The target is a YwbE family protein from Desulfocurvibacter africanus: MQEHLKPNRCYSKPTKDMNVAFDNRKRDDCKPGRRVQIVLKQDQRTGRTVAGIIGQVLTSSPYHSRGIKVRLTDGRVGRVAHFEEDDAAKNHSS

The starting antibody Fv, numbered sequentially along each chain: VH: EVQLQQPGPVLVKPGPSVKISCKASGFSITEYVMHWVKQSHGKSLEWIGLVFPANGVTYYNQQFKGKATLTVDTSSSTAYMDLNSLTSEDSAVYYCTRVHDDNSALDVWGTGTTVTVSS VL: QIVLTQSPALMAASPGEKVTITCSVSSSSKSIRIHWYQQKSETSPKPWIYGASNLASGVPVRFSGSGSGTSYSLTISSMEAEDAATYYCQQSLDVYRTFGGGTKLEIK

Predicted complex (target, then binder):
């Protein structure tokens, strides 16, 4: 479900080199190696997150409204809530 | 019963490679992360790396990049570690281990394989 | 990067004594998890304490773990002969795993 991946949403010209924000609900954005915050099953009521690196994607469908389920490299399992690379990409101007 | 079975002691010459197996039983290895650990001469434990059997993703301790290669054959439920270019410094006990999926501890350890490299 | 320093490296205790083994971590992070393993001569390590304070299955209740930040400990309230072993702390942060140098605990 790739609705609008073209840029030009947040910035005027030039939009070159602007990174598109990652979407925690899209399986294709949850690639191994990306640093994320996830909600563990035990934290679903509070929404508390823990930081880690995606090692394996567990959600099979291309989209999940509550976030893609992943296994971190430390072994823990939860749904992606936020990509820390999005903040780094916004802060890097060159 | 959850087990990780490794071969017994091996004696090898310097230079070639050795491939150590780690056969999982009692659980599905594609539901876990597998690690390898070196124990040198009695005491020191060193993390070698990890593999995700489900997708083949690996991470290595920088000290073991180029020395160790981690692979998995999911059809036989077996993880492998290949050590190349053997020297006497590779003589150690090697363990495979499984990461607990809730608490992150190394919860199941293989039986260990003693590798002795001698000329 | 992260260094775990265990103290003491070697100790002995008589039956019934309280034993405390420490593990110092070179830098703190809220994401660090500290685990302990027991290893007896010529056997594989066994999970013993996970997440600083939780006993692994089958571990006697005389064992406990505590700590936070850069300082962690494993305690045996009353030493028994079967507790003689080497104890390792280990950190799990993101990808890497680091072990402490071990504490060899002997029975007097």

All structures and binding outcomes here are computational estimates, and none has been measured.

## Round 1

Once heavy-chain E to Y at position 31 and F to Y at position 52 are in the sequence, predicted affinity is lower than for the incumbent, the starting design. Heavy-chain F52 lies across target G55, Q56, R71 and T73, whereas Y52 keeps only Q56. Y31 loses the backbone hydrogen bond E31 makes to target R71. The pose shifts, and heavy-chain N55, Y59 and S104 lose contacts too. Either edit could be responsible.

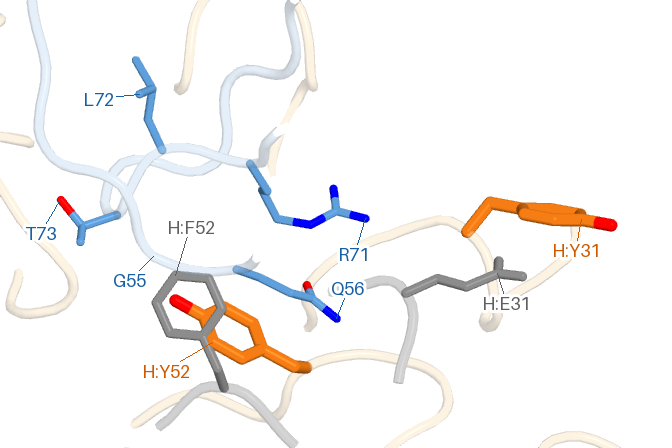
Heavy-chain E31Y and F52Y near target G55, Q56, R71 and T73, with old side chains gray, new ones orange and target residues blue. Only one of the repeated predictions is pictured each time, with dashes for its possible hydrogen bonds; some don't hold up in repeat predictions, and the text doesn't count them.

## Round 2

Against the target, the variant with heavy-chain D to W at position 102 is predicted to perform worse than the incumbent. D102, in CDR-H3, only grazes target Q42 and R76. Tryptophan rests against Q42, but a large ring may be a poor match for these polar neighbors.

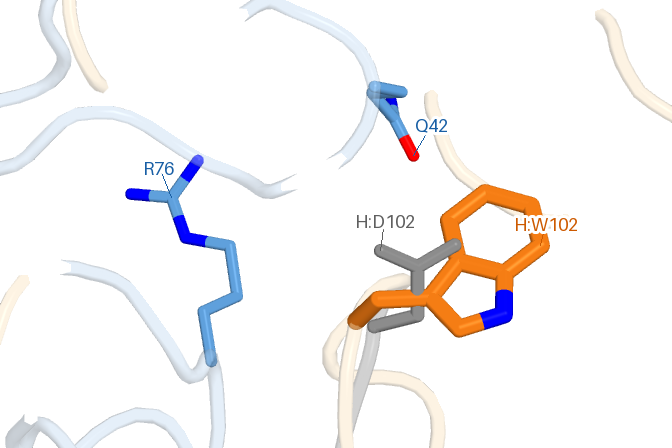
Heavy-chain D102W with target Q42 and R76, the old binder overlaid on the new pose.

## Round 3

The modeled complex suggests that heavy-chain D to E at position 101 leaves binding about the same. D101 skims target G75, R76 and V77, while the longer E101 packs against V77 and forms a backbone-to-backbone hydrogen bond with it. The closer contact brings no clear benefit, and D101 stays.

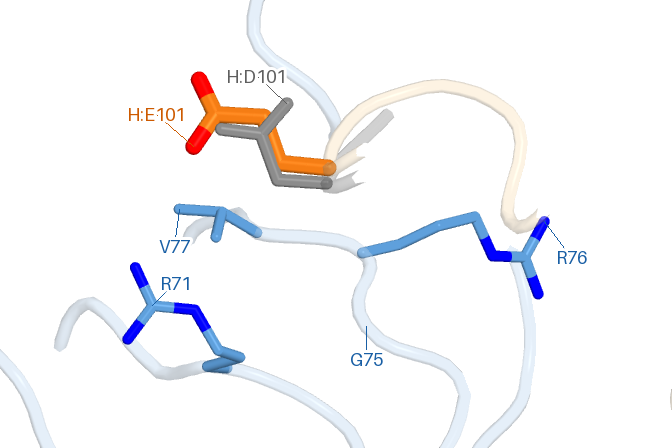
Heavy-chain D101E with target R71, G75, R76 and V77, the old binder overlaid on the new pose.

## Round 4

Here is the call for heavy-chain F to T at position 52: predicted binding is sharply down. No reliable pose emerges. A small, polar threonine probably cannot replace the broad ring that covers target G55, Q56, R71 and T73, which points to this CDR-H2 residue as an anchor.

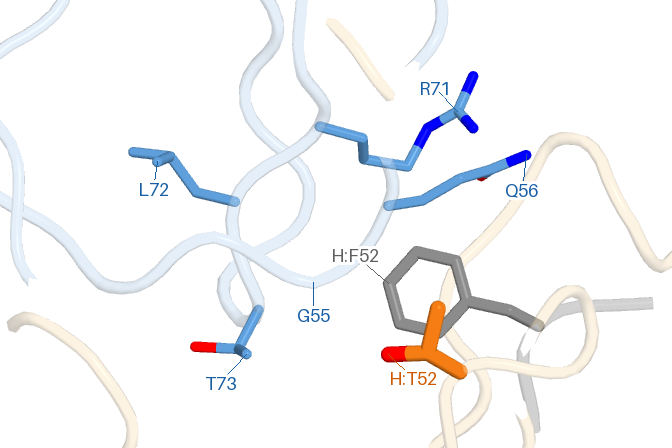
Heavy-chain F52T near target G55, Q56, R71, L72 and T73.

## Round 5

Were the binder to take on heavy-chain V to I at position 57, the expected result would be an improvement in binding. V57, in CDR-H2, just brushes target G55, whereas isoleucine packs against target P32. Its extra carbon likely supplies the reach to meet that nonpolar ring. The variant becomes the incumbent.

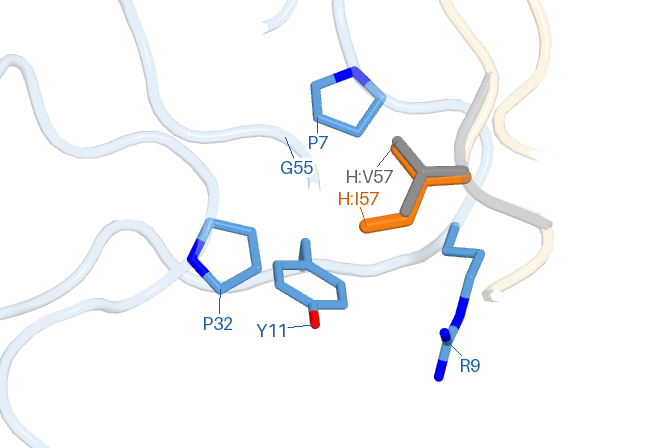
Heavy-chain V57I near target P32 and G55, the old binder overlaid on the new pose.

## Round 6

With heavy-chain D to M at position 101 and D to T at position 102, predicted binding underperforms the incumbent. The incumbent's D101 now has the backbone hydrogen bond to target V77, and M101 keeps it. T102, like D102, hardly meets target Q42 and R76. The contacts do not explain the drop, though removing two negative charges near target R71 and R76 may contribute.

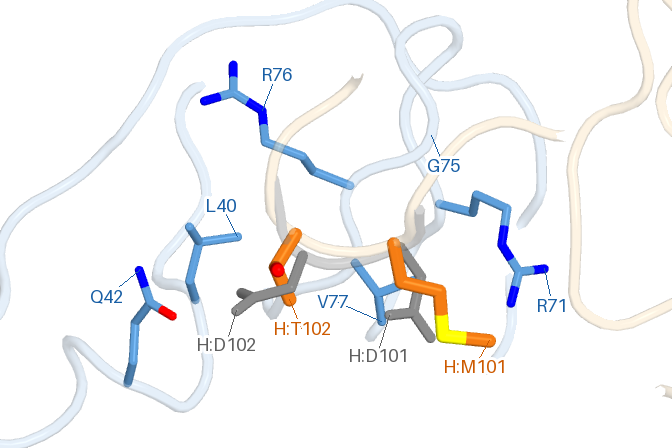
Heavy-chain D101M and D102T near target Q42, R71, R76 and V77.

## Round 7

Once heavy-chain S to F at position 104 and light-chain D to K at position 94 are in place, predicted affinity is far lower, with no dependable pose. S104 hydrogen-bonds to the backbone of target D74 and rests on R76, while D94 contacts target I53, T73 and D74. Phenylalanine may crowd the serine's site, and lysine may be repelled by nearby target R35, but the two effects cannot be separated.

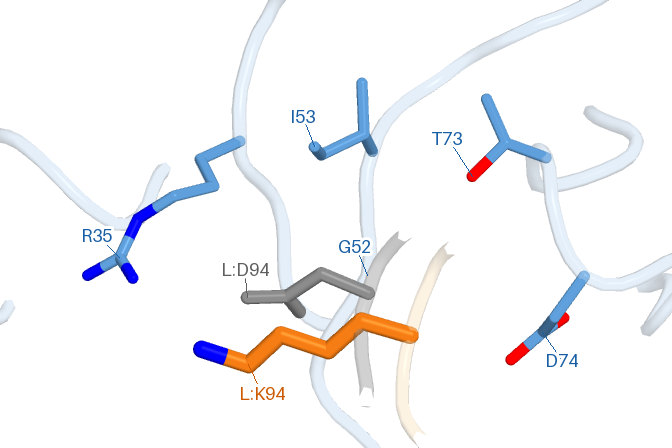
Light-chain D94K near target R35, I53, T73 and D74.

## Round 8

Against the target, the variant with heavy-chain I to P at position 57 and Y to D at position 59 is expected to perform worse than the incumbent. I57's packing on target P32 and Y59's on T73 both disappear. The pose moves, bringing heavy-chain P53 against target Q56 and R71 but costing hydrogen bonds from heavy-chain N55 and S104. Lost nonpolar surface and proline's backbone constraint are both plausible causes.

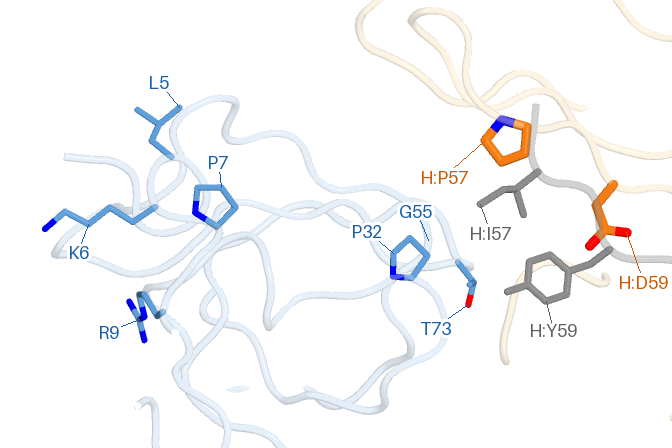
Heavy-chain I57P and Y59D near target P32, G55 and T73.

## Round 9

The modeled complex suggests that heavy-chain I to K at position 57 loosens binding relative to the incumbent. Lysine finds no stable partner in place of target P32, and heavy-chain N55 loses its hydrogen bond to the target G55 backbone. A flexible, charged side chain seems a poor substitute for a compact hydrophobic one here.

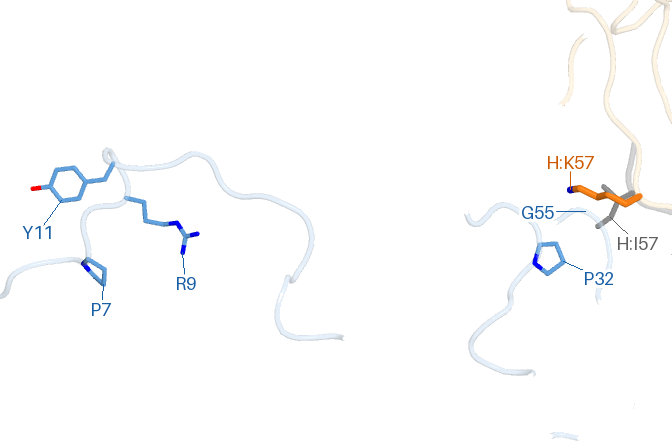
Heavy-chain I57K near target R9, P32 and G55.

## Round 10

Here is the call for heavy-chain D to N at position 102 with light-chain Y to P at position 96: predicted binding is roughly flat. N102 turns a marginal contact with target Q42 into a hydrogen bond. Light-chain position 96 has no lasting target contact either way, but its neighbors D94 and V95 lose contacts with target I53 and T73. Gain and loss may cancel, and neither edit is kept.

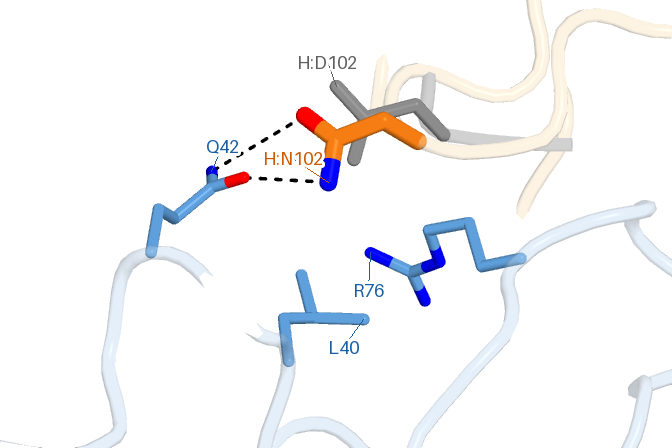
Heavy-chain D102N with target L40, Q42 and R76.

## Round 11

Were the binder to take on heavy-chain Y to V at position 59, the predicted result would be a loss of binding. Tyrosine packs against target T73, and valine makes no consistent contact. It is probably too short to span the gap.

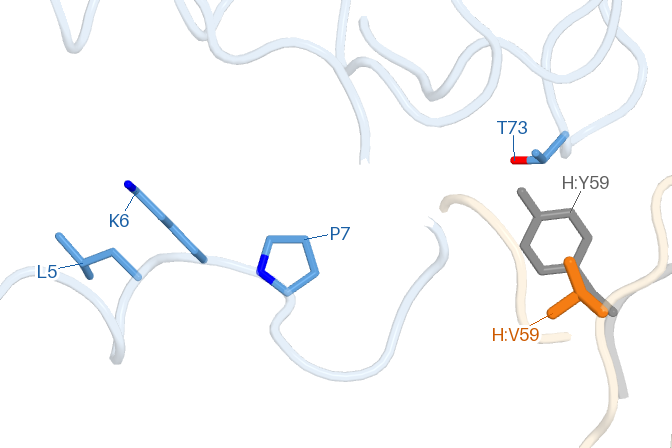
Heavy-chain Y59V near target L5, K6, P7 and T73.

## Round 12

With heavy-chain T to I at position 58 and light-chain R to K at position 97, predicted binding parallels the incumbent. Heavy-chain position 58 stays off the target. Light-chain R97 hydrogen-bonds to the target D74 backbone, which K97 only grazes. Heavy-chain S104 also loses its bond to D74, while heavy-chain V99 gains packing there, perhaps compensating. The incumbent stands.

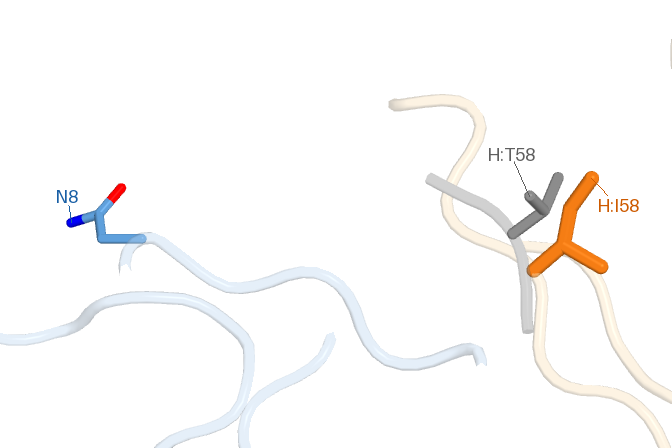
Heavy-chain T58I near target N8.

## Round 13

Once light-chain S to N at position 92 and V to T at position 95 are in the sequence, predicted affinity is higher. Threonine, similar in shape to valine, keeps the packing on target T73 and adds a hydrogen bond to it. N92 comes into faint contact with target D74, and light-chain D94 gives up a backbone hydrogen bond to T73. The threonine hydroxyl is a plausible cause, but neither CDR-L3 edit is tested alone. Both join the incumbent.

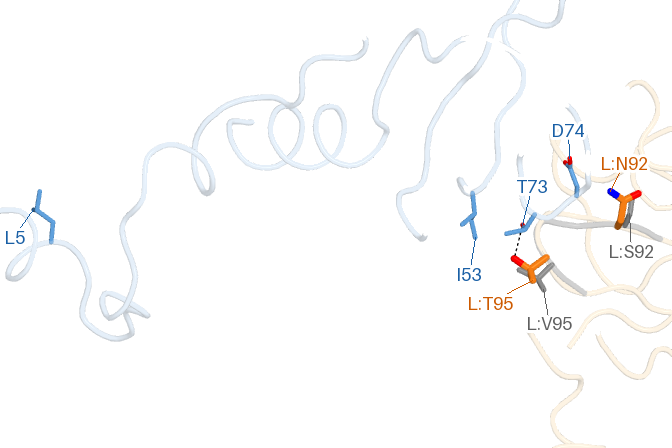
Light-chain S92N and V95T near target I53, T73 and D74.

## Round 14

Against the target, the variant with heavy-chain L to V at position 50 is predicted to perform far worse than the incumbent. L50 has only a glancing contact with target T73, and V50 has none that persists. So small a change in contact does not explain the drop. Leucine may instead support the surrounding binding loops.

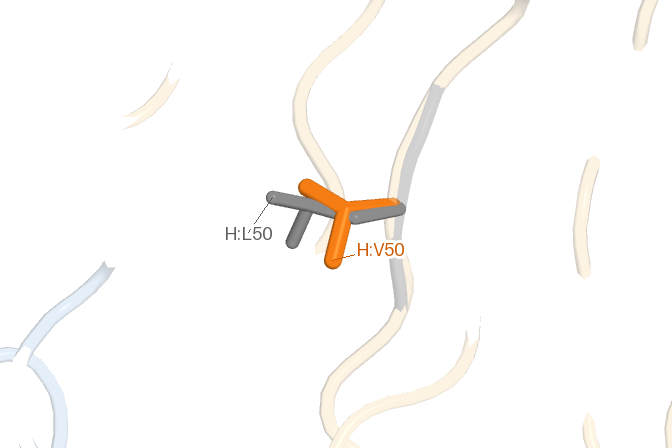
Heavy-chain L50V, the old binder overlaid on the new pose, with no target residue close enough to draw.

## Round 15

The modeled complex suggests that heavy-chain D to E at position 101 with light-chain D to G at position 94 makes little difference to binding. E101 keeps the backbone bond to target V77 and reaches R71 for a salt bridge. G94 forfeits D94's salt bridge with target R35 and packing on I53, while light-chain R33 gains a salt bridge with target D74. These exchanges may balance, and the edits are dropped.

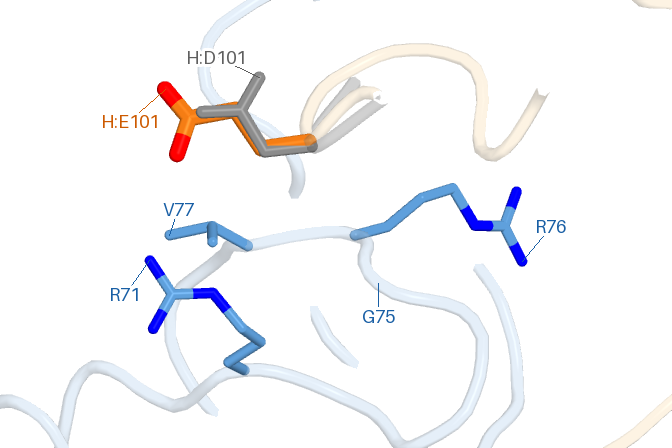
Heavy-chain D101E with target R71, G75, R76 and V77.

## Round 16

Here is the call for light-chain I to S at position 32: predicted binding is essentially flat. Neither residue engages the target at this CDR-L1 position, which probably explains the tolerance. I32 stays.

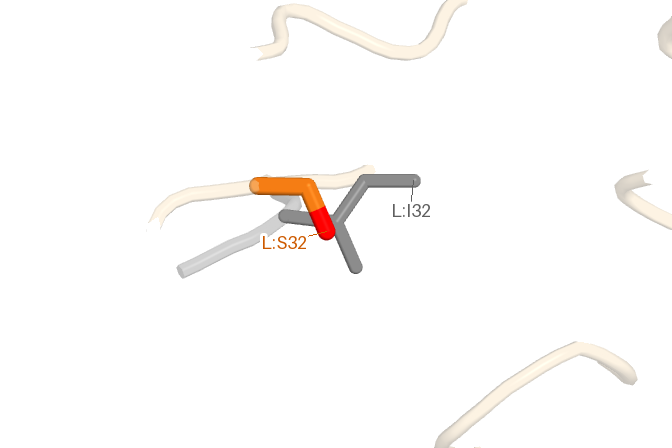
Light-chain I32S, with no target residue close enough to draw.

## Round 17

Were the binder to take on heavy-chain E to D at position 31 and D to E at position 101, no clear change in binding would be expected. D31 preserves the backbone hydrogen bond to target R71, and E101 again adds a salt bridge to R71. That bridge may be too exposed to solvent to add much. The incumbent is unchanged.

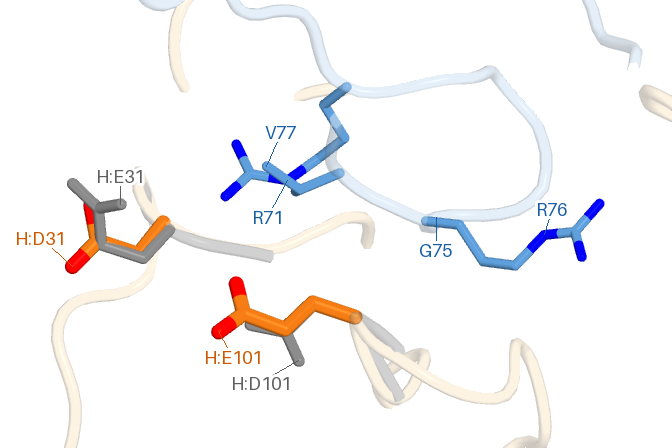
Heavy-chain E31D and D101E with target R71, G75, R76 and V77.

## Round 18

With heavy-chain Y to L at position 59 and D to Y at position 101, modeled binding underperforms the incumbent. L59 still packs on target T73, and Y101 retains the backbone bond to V77, so the contacts offer no clear explanation. Losing the ring at 59 or the charge at 101 could each matter.

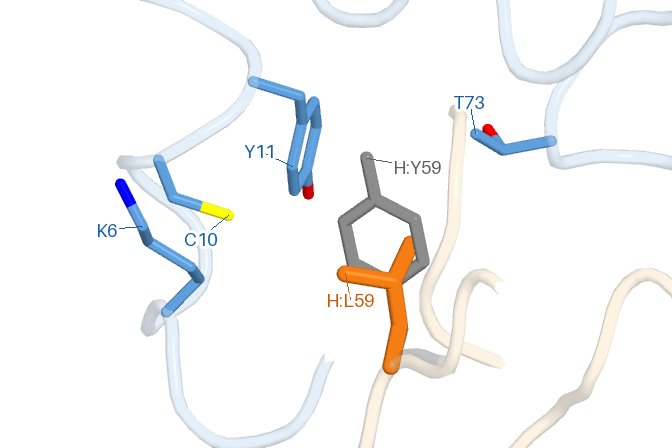
Heavy-chain Y59L near target K6, Y11 and T73, the old binder overlaid on the new pose.

## The final design

The best design is the incumbent from round 13, carrying heavy-chain I57 and light-chain N92 and T95. It is predicted to bind far better than the start, with a confidently modeled interface.

Its sequence: VH: EVQLQQPGPVLVKPGPSVKISCKASGFSITEYVMHWVKQSHGKSLEWIGLVFPANGITYYNQQFKGKATLTVDTSSSTAYMDLNSLTSEDSAVYYCTRVHDDNSALDVWGTGTTVTVSS VL: QIVLTQSPALMAASPGEKVTITCSVSSSSKSIRIHWYQQKSETSPKPWIYGASNLASGVPVRFSGSGSGTSYSLTISSMEAEDAATYYCQQNLDTYRTFGGGTKLEIK

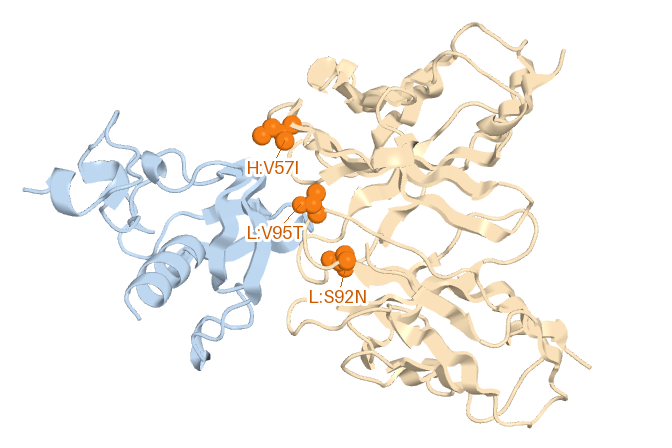
The final complex, target pale blue and binder pale orange, with side chains that differ from the start as orange spheres.

## What the target asks of a binder

The predictions favor covering target G55, Q56 and R71 through V77 with nonpolar packing and hydrogen bonds, many involving backbone atoms. On the heavy chain, they favor phenylalanine at 52 over the central strands, isoleucine at 57 against target P32, tyrosine at 59 against T73, and N55 bonded to the G55 backbone. Heavy-chain L50 should stay despite its slight contact. Either acidic residue serves at heavy-chain 31 and 101, near target R71, and small polar residues appear to suit 102.

On the light chain, they favor N92 together with T95, whose hydroxyl bonds to target T73. Light-chain D94 pairs with target R35, although glycine is tolerated there alongside heavy-chain E101.

The predictions argue against shrinking heavy-chain 50, 52 or 59, and against lysine at 57 or tryptophan at 102. Heavy-chain F104 combined with light-chain K94 is also strongly disfavored. An added contact alone is no assurance of tighter predicted binding.